User: The target is an mRNA interferase from Bacillota: MRTLREELFKTSYLRGDIFYADLPDQKGSEQNGLRPVVIIQNNLGNKYGRTLIVAPITSRDKKDLPVHSEIYNNSLEKDSTILLEQLTTIDKNKIKEFVGHLTRNELKKLNIALARSVGLMDLNSLEFII

The starting minibinder is: SNTPYGFKPGMSYNEKLSHMEDYYFNKGNREVEELVAAGGSEADVLRLLDEVYYEYVDEKVKHLA

Predicted structure:
Amino acid sequence: MRTLREELFKTSYLRGDIFYADLPDQKGSEQNGLRPVVIIQNNLGNKYGRTLIVAPITSRDKKDLPVHSEIYNNSLEKDSTILLEQLTTIDKNKIKEFVGHLTRNELKKLNIALARSVGLMDLNSLEFII
Amino acid sequence: SNTPYGFKPGMSYNEKLSHMEDYYFNKGNREVEELVAAGGSEADVLRLLDEVYYEYVDEKVKHLA
């Protein structure tokens, strides 16, 4: 009974889930800040690992960069940008409130921005860099 | 409540999630068995499992967000 269930559902964290999380602050000014993040790690890692790979989400105006992707009409109340150039690894105990989940289309766009950010895809096309 | 998940007052996020996981696991297994018995291909099965997964995700957002 560990096939589909164990790999897809028996984890509190799915790729594309949006949570508030207590991220490390490089500027050292974190006071009451929980920050929304999206989980970008694969679900096998999400199930068995102690850590998650996440990308921060901001509602501030950002440049339209190929390593950013957008979130619309979700529980964040504002249109938001996912910063795939600011990936970080956090302990699962830093994850706080569940906010929502990306749509399939938002995940597709995130995947492109992620591939560009880590050098797997050309910044200006949909061609993989081999 | 009126959901098939068996939620009770006072259940935590993780308790509700476990109930939903059990429901969708059983639903997915049943539907795959029916599809295979009807002659469904491996590609058909993978498509069905993807549909069940996103149905679960949608319901998780609806009830737990």

Where do they meet?

Model: Two binder helices cover the target's N-terminal region, including Phe9, Lys10 and Leu14, and the stretch from Phe98 to Arg104. All structures and mutation effects here come from computational prediction, not measurement.

User: Are Tyr53Leu and Lys60His together likely to reinforce the interaction?

Model: No, they are predicted to undermine it severely. On the binder's second helix, Tyr53 lies against target Leu14 and hydrogen-bonds to Asn43, while Lys60 pairs with target Asp17 and touches Phe98. The variant cannot be placed reliably, and neither mutation can be blamed alone. The start remains the incumbent, the best design so far.

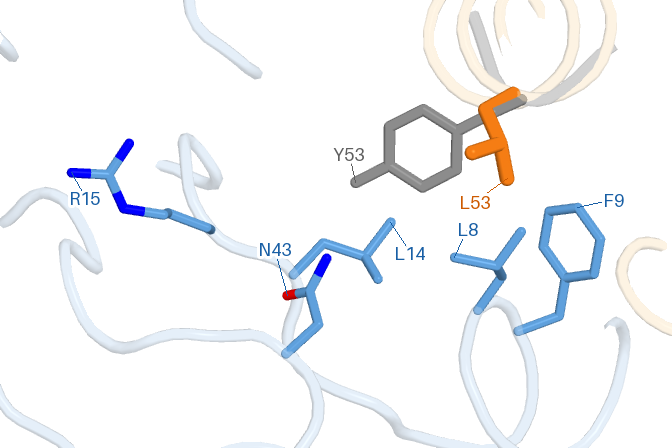
Tyr53Leu is overlaid on the earlier pose, with the old side chain gray, the new one orange, and target residues including Leu14 and Asn43 blue. Only one of the repeated predictions is pictured each time, with dashes for its possible hydrogen bonds; the text follows the consensus of the predictions, so the two can differ.

User: What is the expected net effect of Phe25Asp?

Model: Essentially none on predicted binding, so Phe25 stays. This first-helix ring rests on target Arg5, whereas aspartate forms a salt bridge with that arginine and touches Lys10. Binder Tyr24 and Val45 also reach target Phe9 and Met1, respectively. These gains may offset losing the ring.

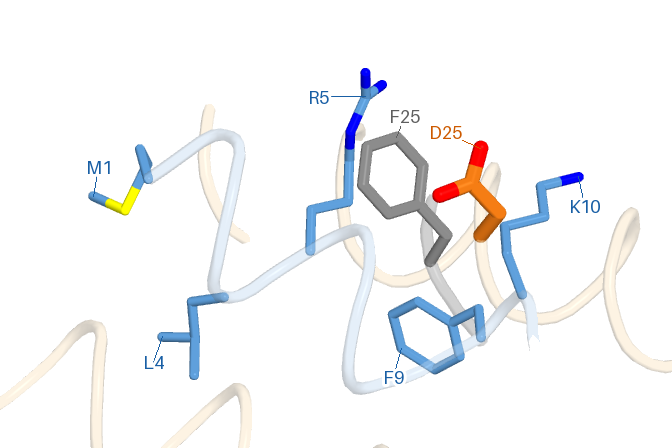
Phe25Asp is shown near target Arg5, Phe9 and Lys10.

User: If Ala65Ile were the only difference, would predicted binding remain the same?

Model: No, it is predicted to fall sharply. The binder's terminal alanine sits against target Phe98. A branched side chain may be too bulky there, though the variant has no dependable pose to confirm this.

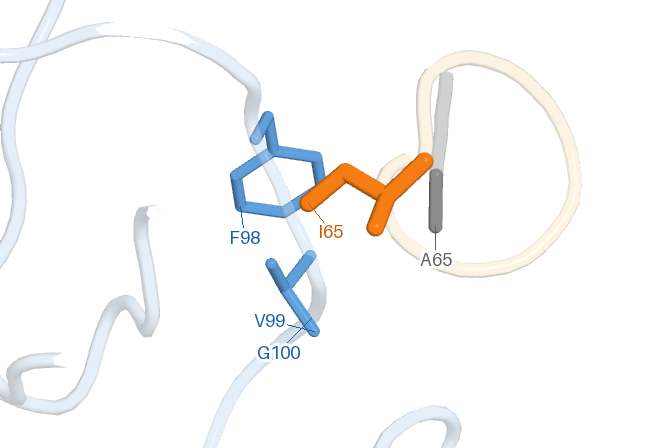
Ala65Ile is overlaid on the earlier pose beside target Phe98, Val99 and Gly100.

User: Would Tyr13Met be expected to mature affinity?

Model: No, it erodes predicted affinity. Tyr13, on the binder's first helix, also meets target Phe98. Flexible methionine may be a poor substitute for contact between two rings, but its placement is uncertain.

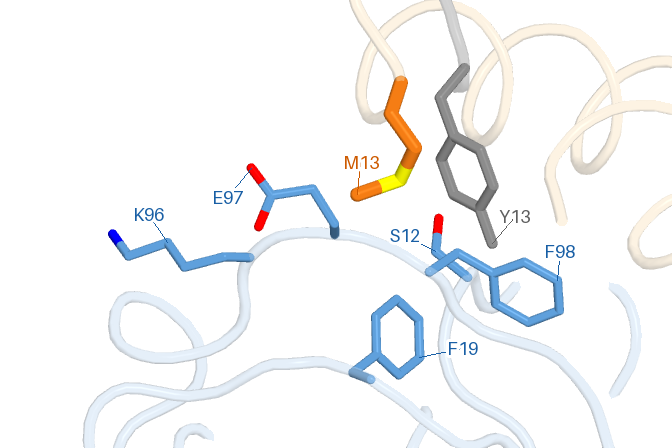
Tyr13Met is shown with target Ser12, Phe19 and Phe98.

User: Is Tyr13Leu likely to strengthen the interaction?

Model: No, the prediction is a weaker one, again without a reliable pose. Leucine is hydrophobic too, so that property alone seems insufficient to replace tyrosine against target Phe98.

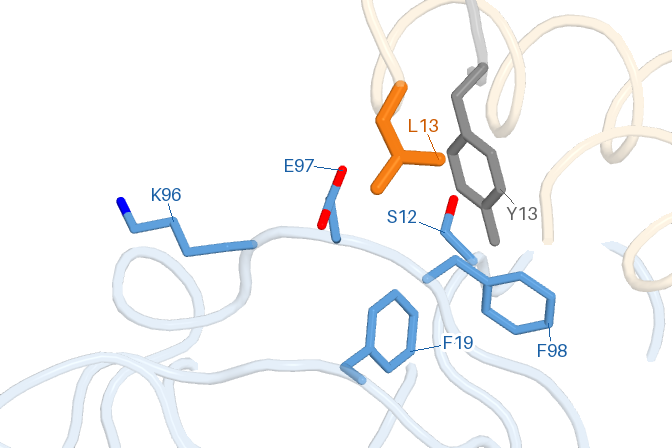
Tyr13Leu is shown with target Ser12, Phe19 and Phe98.

User: What does Lys60Arg do to modelled binding overall?

Model: It gives a predicted net gain and becomes the incumbent. Arginine keeps the salt bridge to target Asp17 and leans on Leu14 instead of Phe98. Binder Val61 now touches target Phe98 and binder Tyr24 meets target Phe9, although Tyr53 loses its hydrogen bond to target Asn43. Arginine's longer reach and broad charged group may let it pair and pack more comfortably.

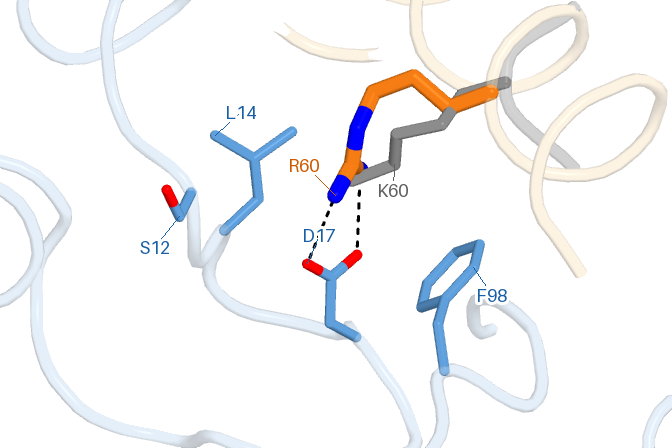
Lys60Arg is shown among target Leu14, Asp17 and Phe98.

User: With Asp22Pro and Tyr54His added to that incumbent, would predicted binding hold steady?

Model: No, it is computed to decrease. Binder Asp22 forms a salt bridge with target Lys10, while proline makes no lasting contact and could strain the first helix. On the second helix, histidine touches target Arg104 as Tyr54 does. Binder Tyr13 and Asn14 gain hydrogen bonds to target Ser12, but some packing on target Phe9 and Lys10 disappears. The two mutations' effects cannot be separated.

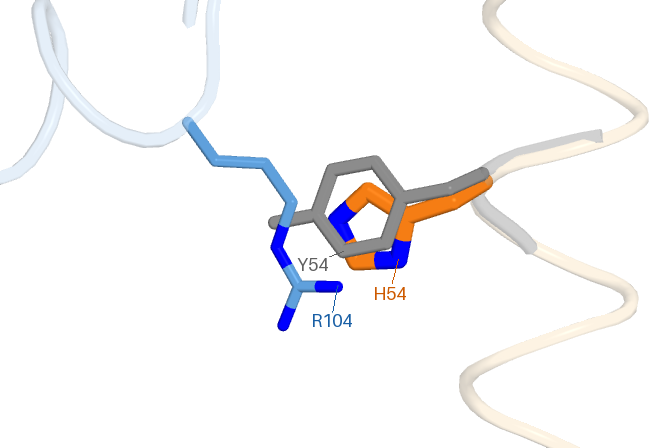
Tyr54His is shown beside target Arg104.

User: Would Leu64His count as affinity-maturing in the predictions?

Model: No, predicted affinity drops steeply. Leu64, at the end of the binder's second helix, rests on target Phe98. The more polar histidine probably suits that hydrophobic contact poorly, though its position is unresolved.

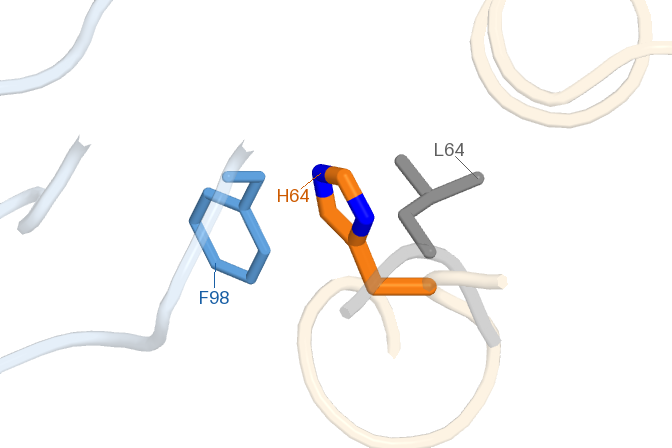
Leu64His is shown beside target Phe98.

User: Is Tyr13Val likely to reinforce the interaction?

Model: No, it is predicted to undermine it greatly. Valine loses tyrosine's contact with target Phe98 and finds no stable partner. The binder shifts, gaining hydrogen bonds to target Ser12 and Asn43 while its Glu21 and Tyr24 leave target Phe9. Valine is probably too short, and its branching is also unfavorable in helices.

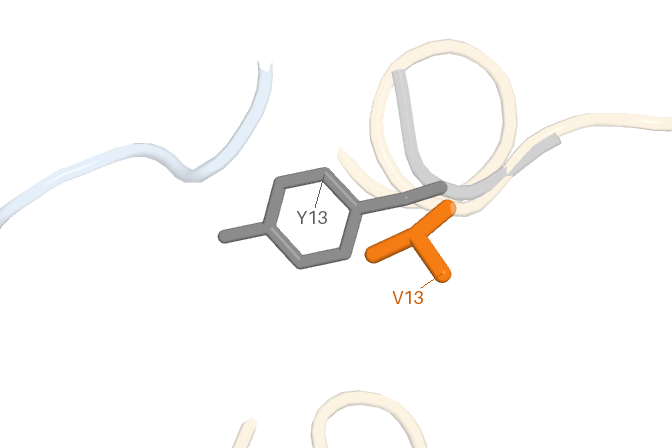
Tyr13Val is shown with the old binder overlaid on the new pose and no target residue near enough to draw.

User: What net effect is expected from Tyr13Asp with Phe25Tyr?

Model: A large loss in predicted binding, with no trustworthy pose. One mutation replaces the ring facing target Phe98 with a short acid. The other adds a hydroxyl to the ring lying across target Glu6, Phe9 and Lys10. Earlier variants make position 13 the suspect, but this pair does not isolate it.

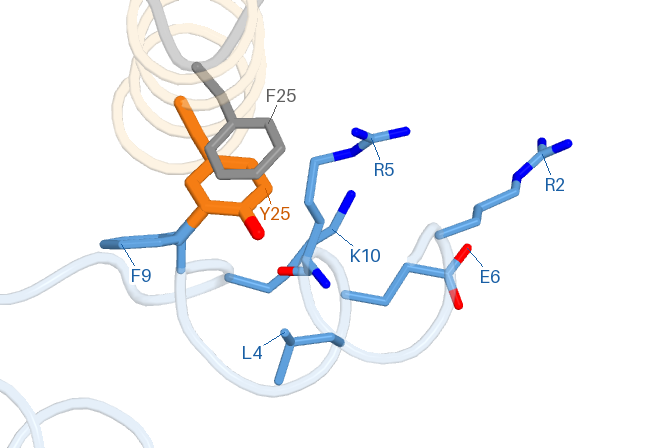
Phe25Tyr is shown near target Glu6, Phe9 and Lys10.

User: If Glu21Met were the only change to the incumbent, would predicted binding stay the same?

Model: No, it is predicted to increase, and Met21 joins Arg60 in the incumbent. This first-helix glutamate lies against target Phe9 and Lys10. Methionine keeps both contacts and extends to target Thr11. A long, uncharged side chain plausibly fits better beside an aromatic ring and lysine's hydrocarbon stem.

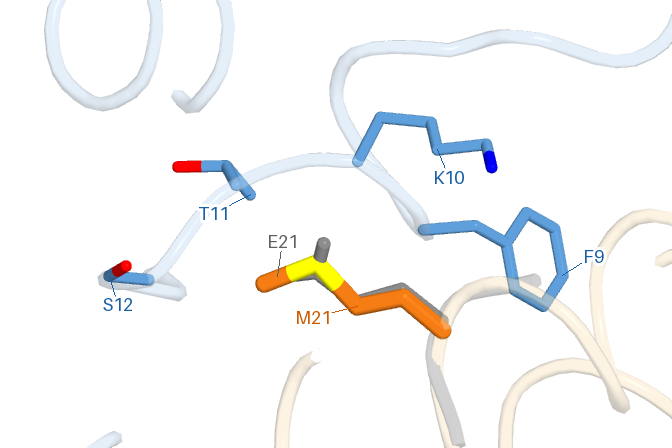
Glu21Met is shown along target Phe9, Lys10, Thr11 and Ser12.

User: Would Met21Thr then be expected to mature affinity?

Model: No, it erodes computed affinity heavily. Threonine still touches target Phe9 and Lys10 but misses Thr11, suggesting that reach matters. Binder Tyr53 and Val61 also lose target Leu8 and Phe98, respectively. New contacts elsewhere, including hydrogen bonds to target Asn43 and Ser12, apparently do not compensate.

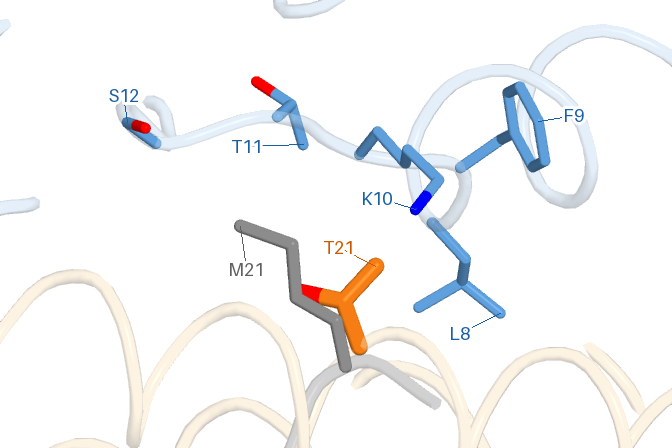
Met21Thr is shown along target Phe9, Lys10 and Thr11.

User: Are Phe25Glu and Glu42Tyr likely to strengthen the interaction?

Model: No, they are predicted to weaken it. Binder Phe25 now spans target Leu4, Glu6, Phe9 and Lys10, whereas glutamate keeps only Lys10, adding a salt bridge. On the second helix, Glu42 touches target Met1, but tyrosine has no persistent contact. Binder Leu49 moves from target Leu4 to Thr3 and Arg5. Lost packing may outweigh the new charge pairing, though neither mutation is tested alone.

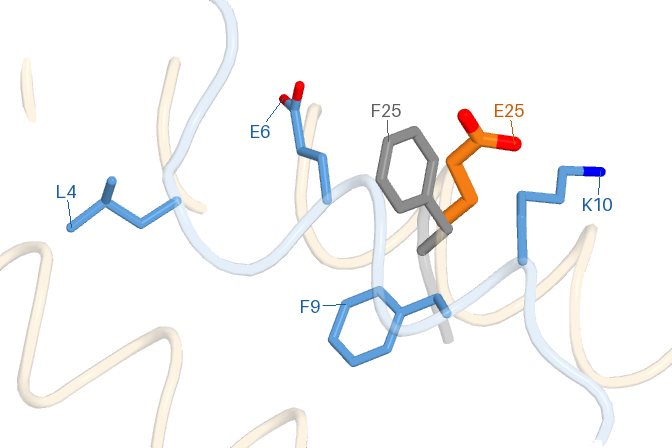
Phe25Glu is shown with target Leu4, Glu6, Phe9 and Lys10.

User: What is the expected net result of Tyr13Gln with Tyr53Glu?

Model: A large loss in modelled binding. The incumbent's Tyr13 meets target Phe98, and its Tyr53 sits among target Leu8, Phe9 and Leu14. An amide and an acid probably suit these hydrophobic surfaces poorly, but the pose is uncertain and each mutation's share is unknown.

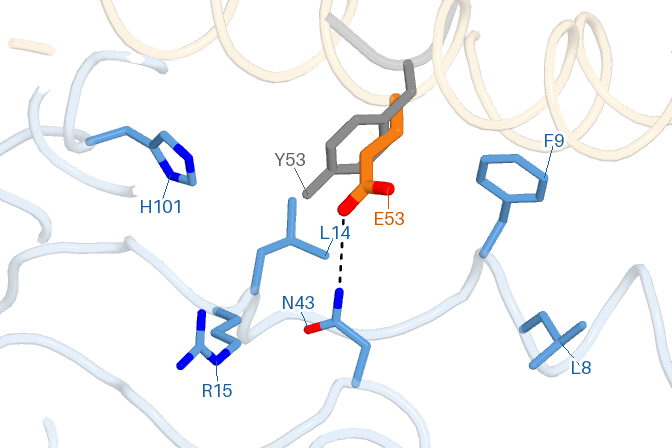
Tyr53Glu is shown among target Leu8, Phe9 and Leu14.

User: If only Val52Leu and Tyr53Leu were added, would predicted binding be unchanged?

Model: No, it is predicted to rise, and both enter the incumbent. Leu52 keeps valine's contact with target Phe9, while Leu53 retains only Leu8 of tyrosine's target partners. Binder Phe25 and Val32 now meet target Arg5, and binder Asn29 hydrogen-bonds to it, although Phe25 leaves target Leu4 and Arg60 leaves target Leu14.

Leucine favors helices, and the pair may help the binder settle against the target, but neither earns sole credit. Tyr53Leu also appears in the much poorer variant with Lys60His, so that result may reflect the histidine or the different surrounding sequence.

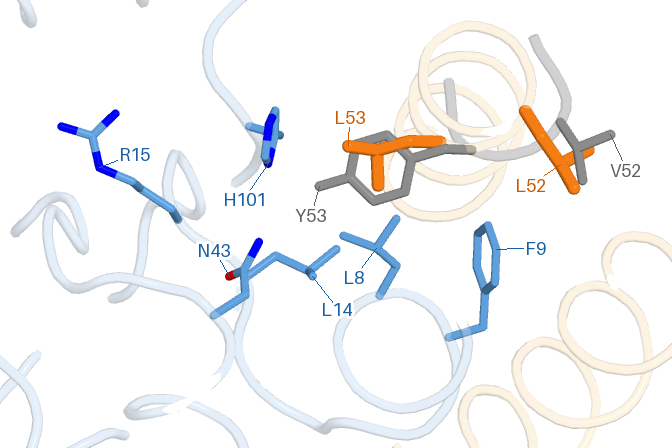
Val52Leu and Tyr53Leu are shown near target Leu8, Phe9 and Leu14.

User: Would Asn29Met with Val57Tyr be expected to mature affinity?

Model: No, predicted affinity falls a long way. Methionine gives up asparagine's hydrogen bond to target Arg5 and touches Thr3 and Glu6 instead. Binder Phe25 and Val32 lose that arginine as well. On the second helix, tyrosine keeps valine's contact with target His101 and adds Leu14. Disruption around target Arg5, crowding by the larger ring, or both could be responsible.

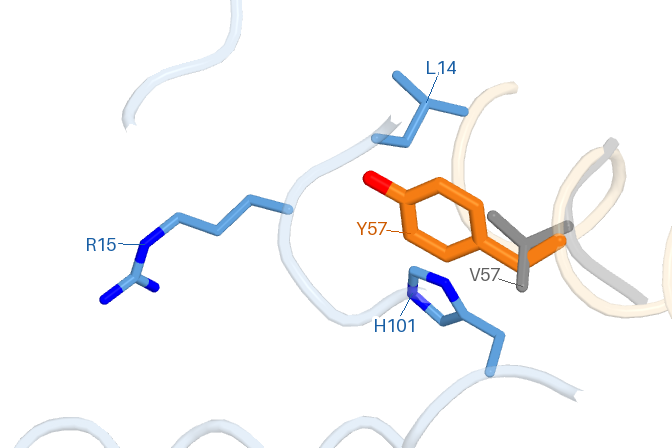
Val57Tyr is shown with target Leu14, Arg15 and His101.

User: Which design ranks highest overall?

Model: The one carrying Glu21Met, Val52Leu, Tyr53Leu and Lys60Arg. It is predicted to bind far better than the start, with a confidently modelled interface: SNTPYGFKPGMSYNEKLSHMMDYYFNKGNREVEELVAAGGSEADVLRLLDELLYEYVDERVKHLA

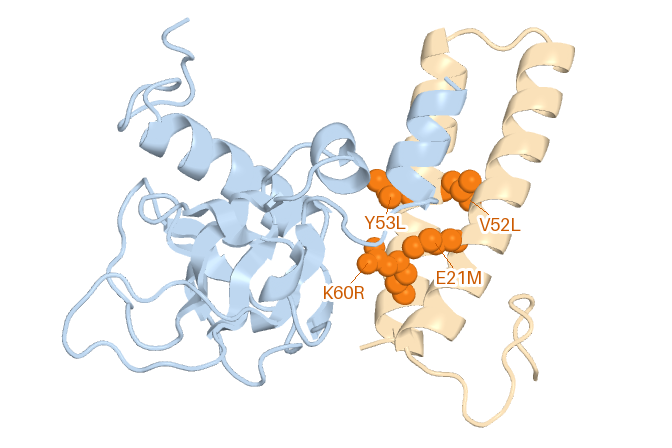
The whole final complex shows the target in pale blue and the binder in pale orange, with side chains that differ from the start as orange spheres.

User: What does this target want from a binder?

Model: The predictions favor hydrophobic packing in two areas. Around target Phe98, they prefer tyrosine at binder position 13, leucine at 64 and a small alanine at 65, with Val57 and Val61 against nearby target His101. Around target Leu8 to Ser12, they favor a long, nonpolar methionine at 21 and leucines together at 52 and 53, supported by the binder's Tyr24, Phe25 and Tyr56 rings. Position 25 tolerates aspartate, at least in the starting design.

Polar contacts complete the modelled interface. Arginine is preferred to lysine at binder position 60, opposite target Asp17. Binder Asp22 and Asp50 pair with target Lys10 and Arg104, respectively, and binder Asn29 hydrogen-bonds to target Arg5, though these positions are not tested alone.

The predictions argue against aliphatic replacements at binder position 13, a short polar threonine at 21, histidine at 64 and a bulky isoleucine at 65. Proline at 22, methionine at 29, glutamate at 53, tyrosine at 57 and histidine at 60 also warrant caution, on the weaker evidence of paired mutations.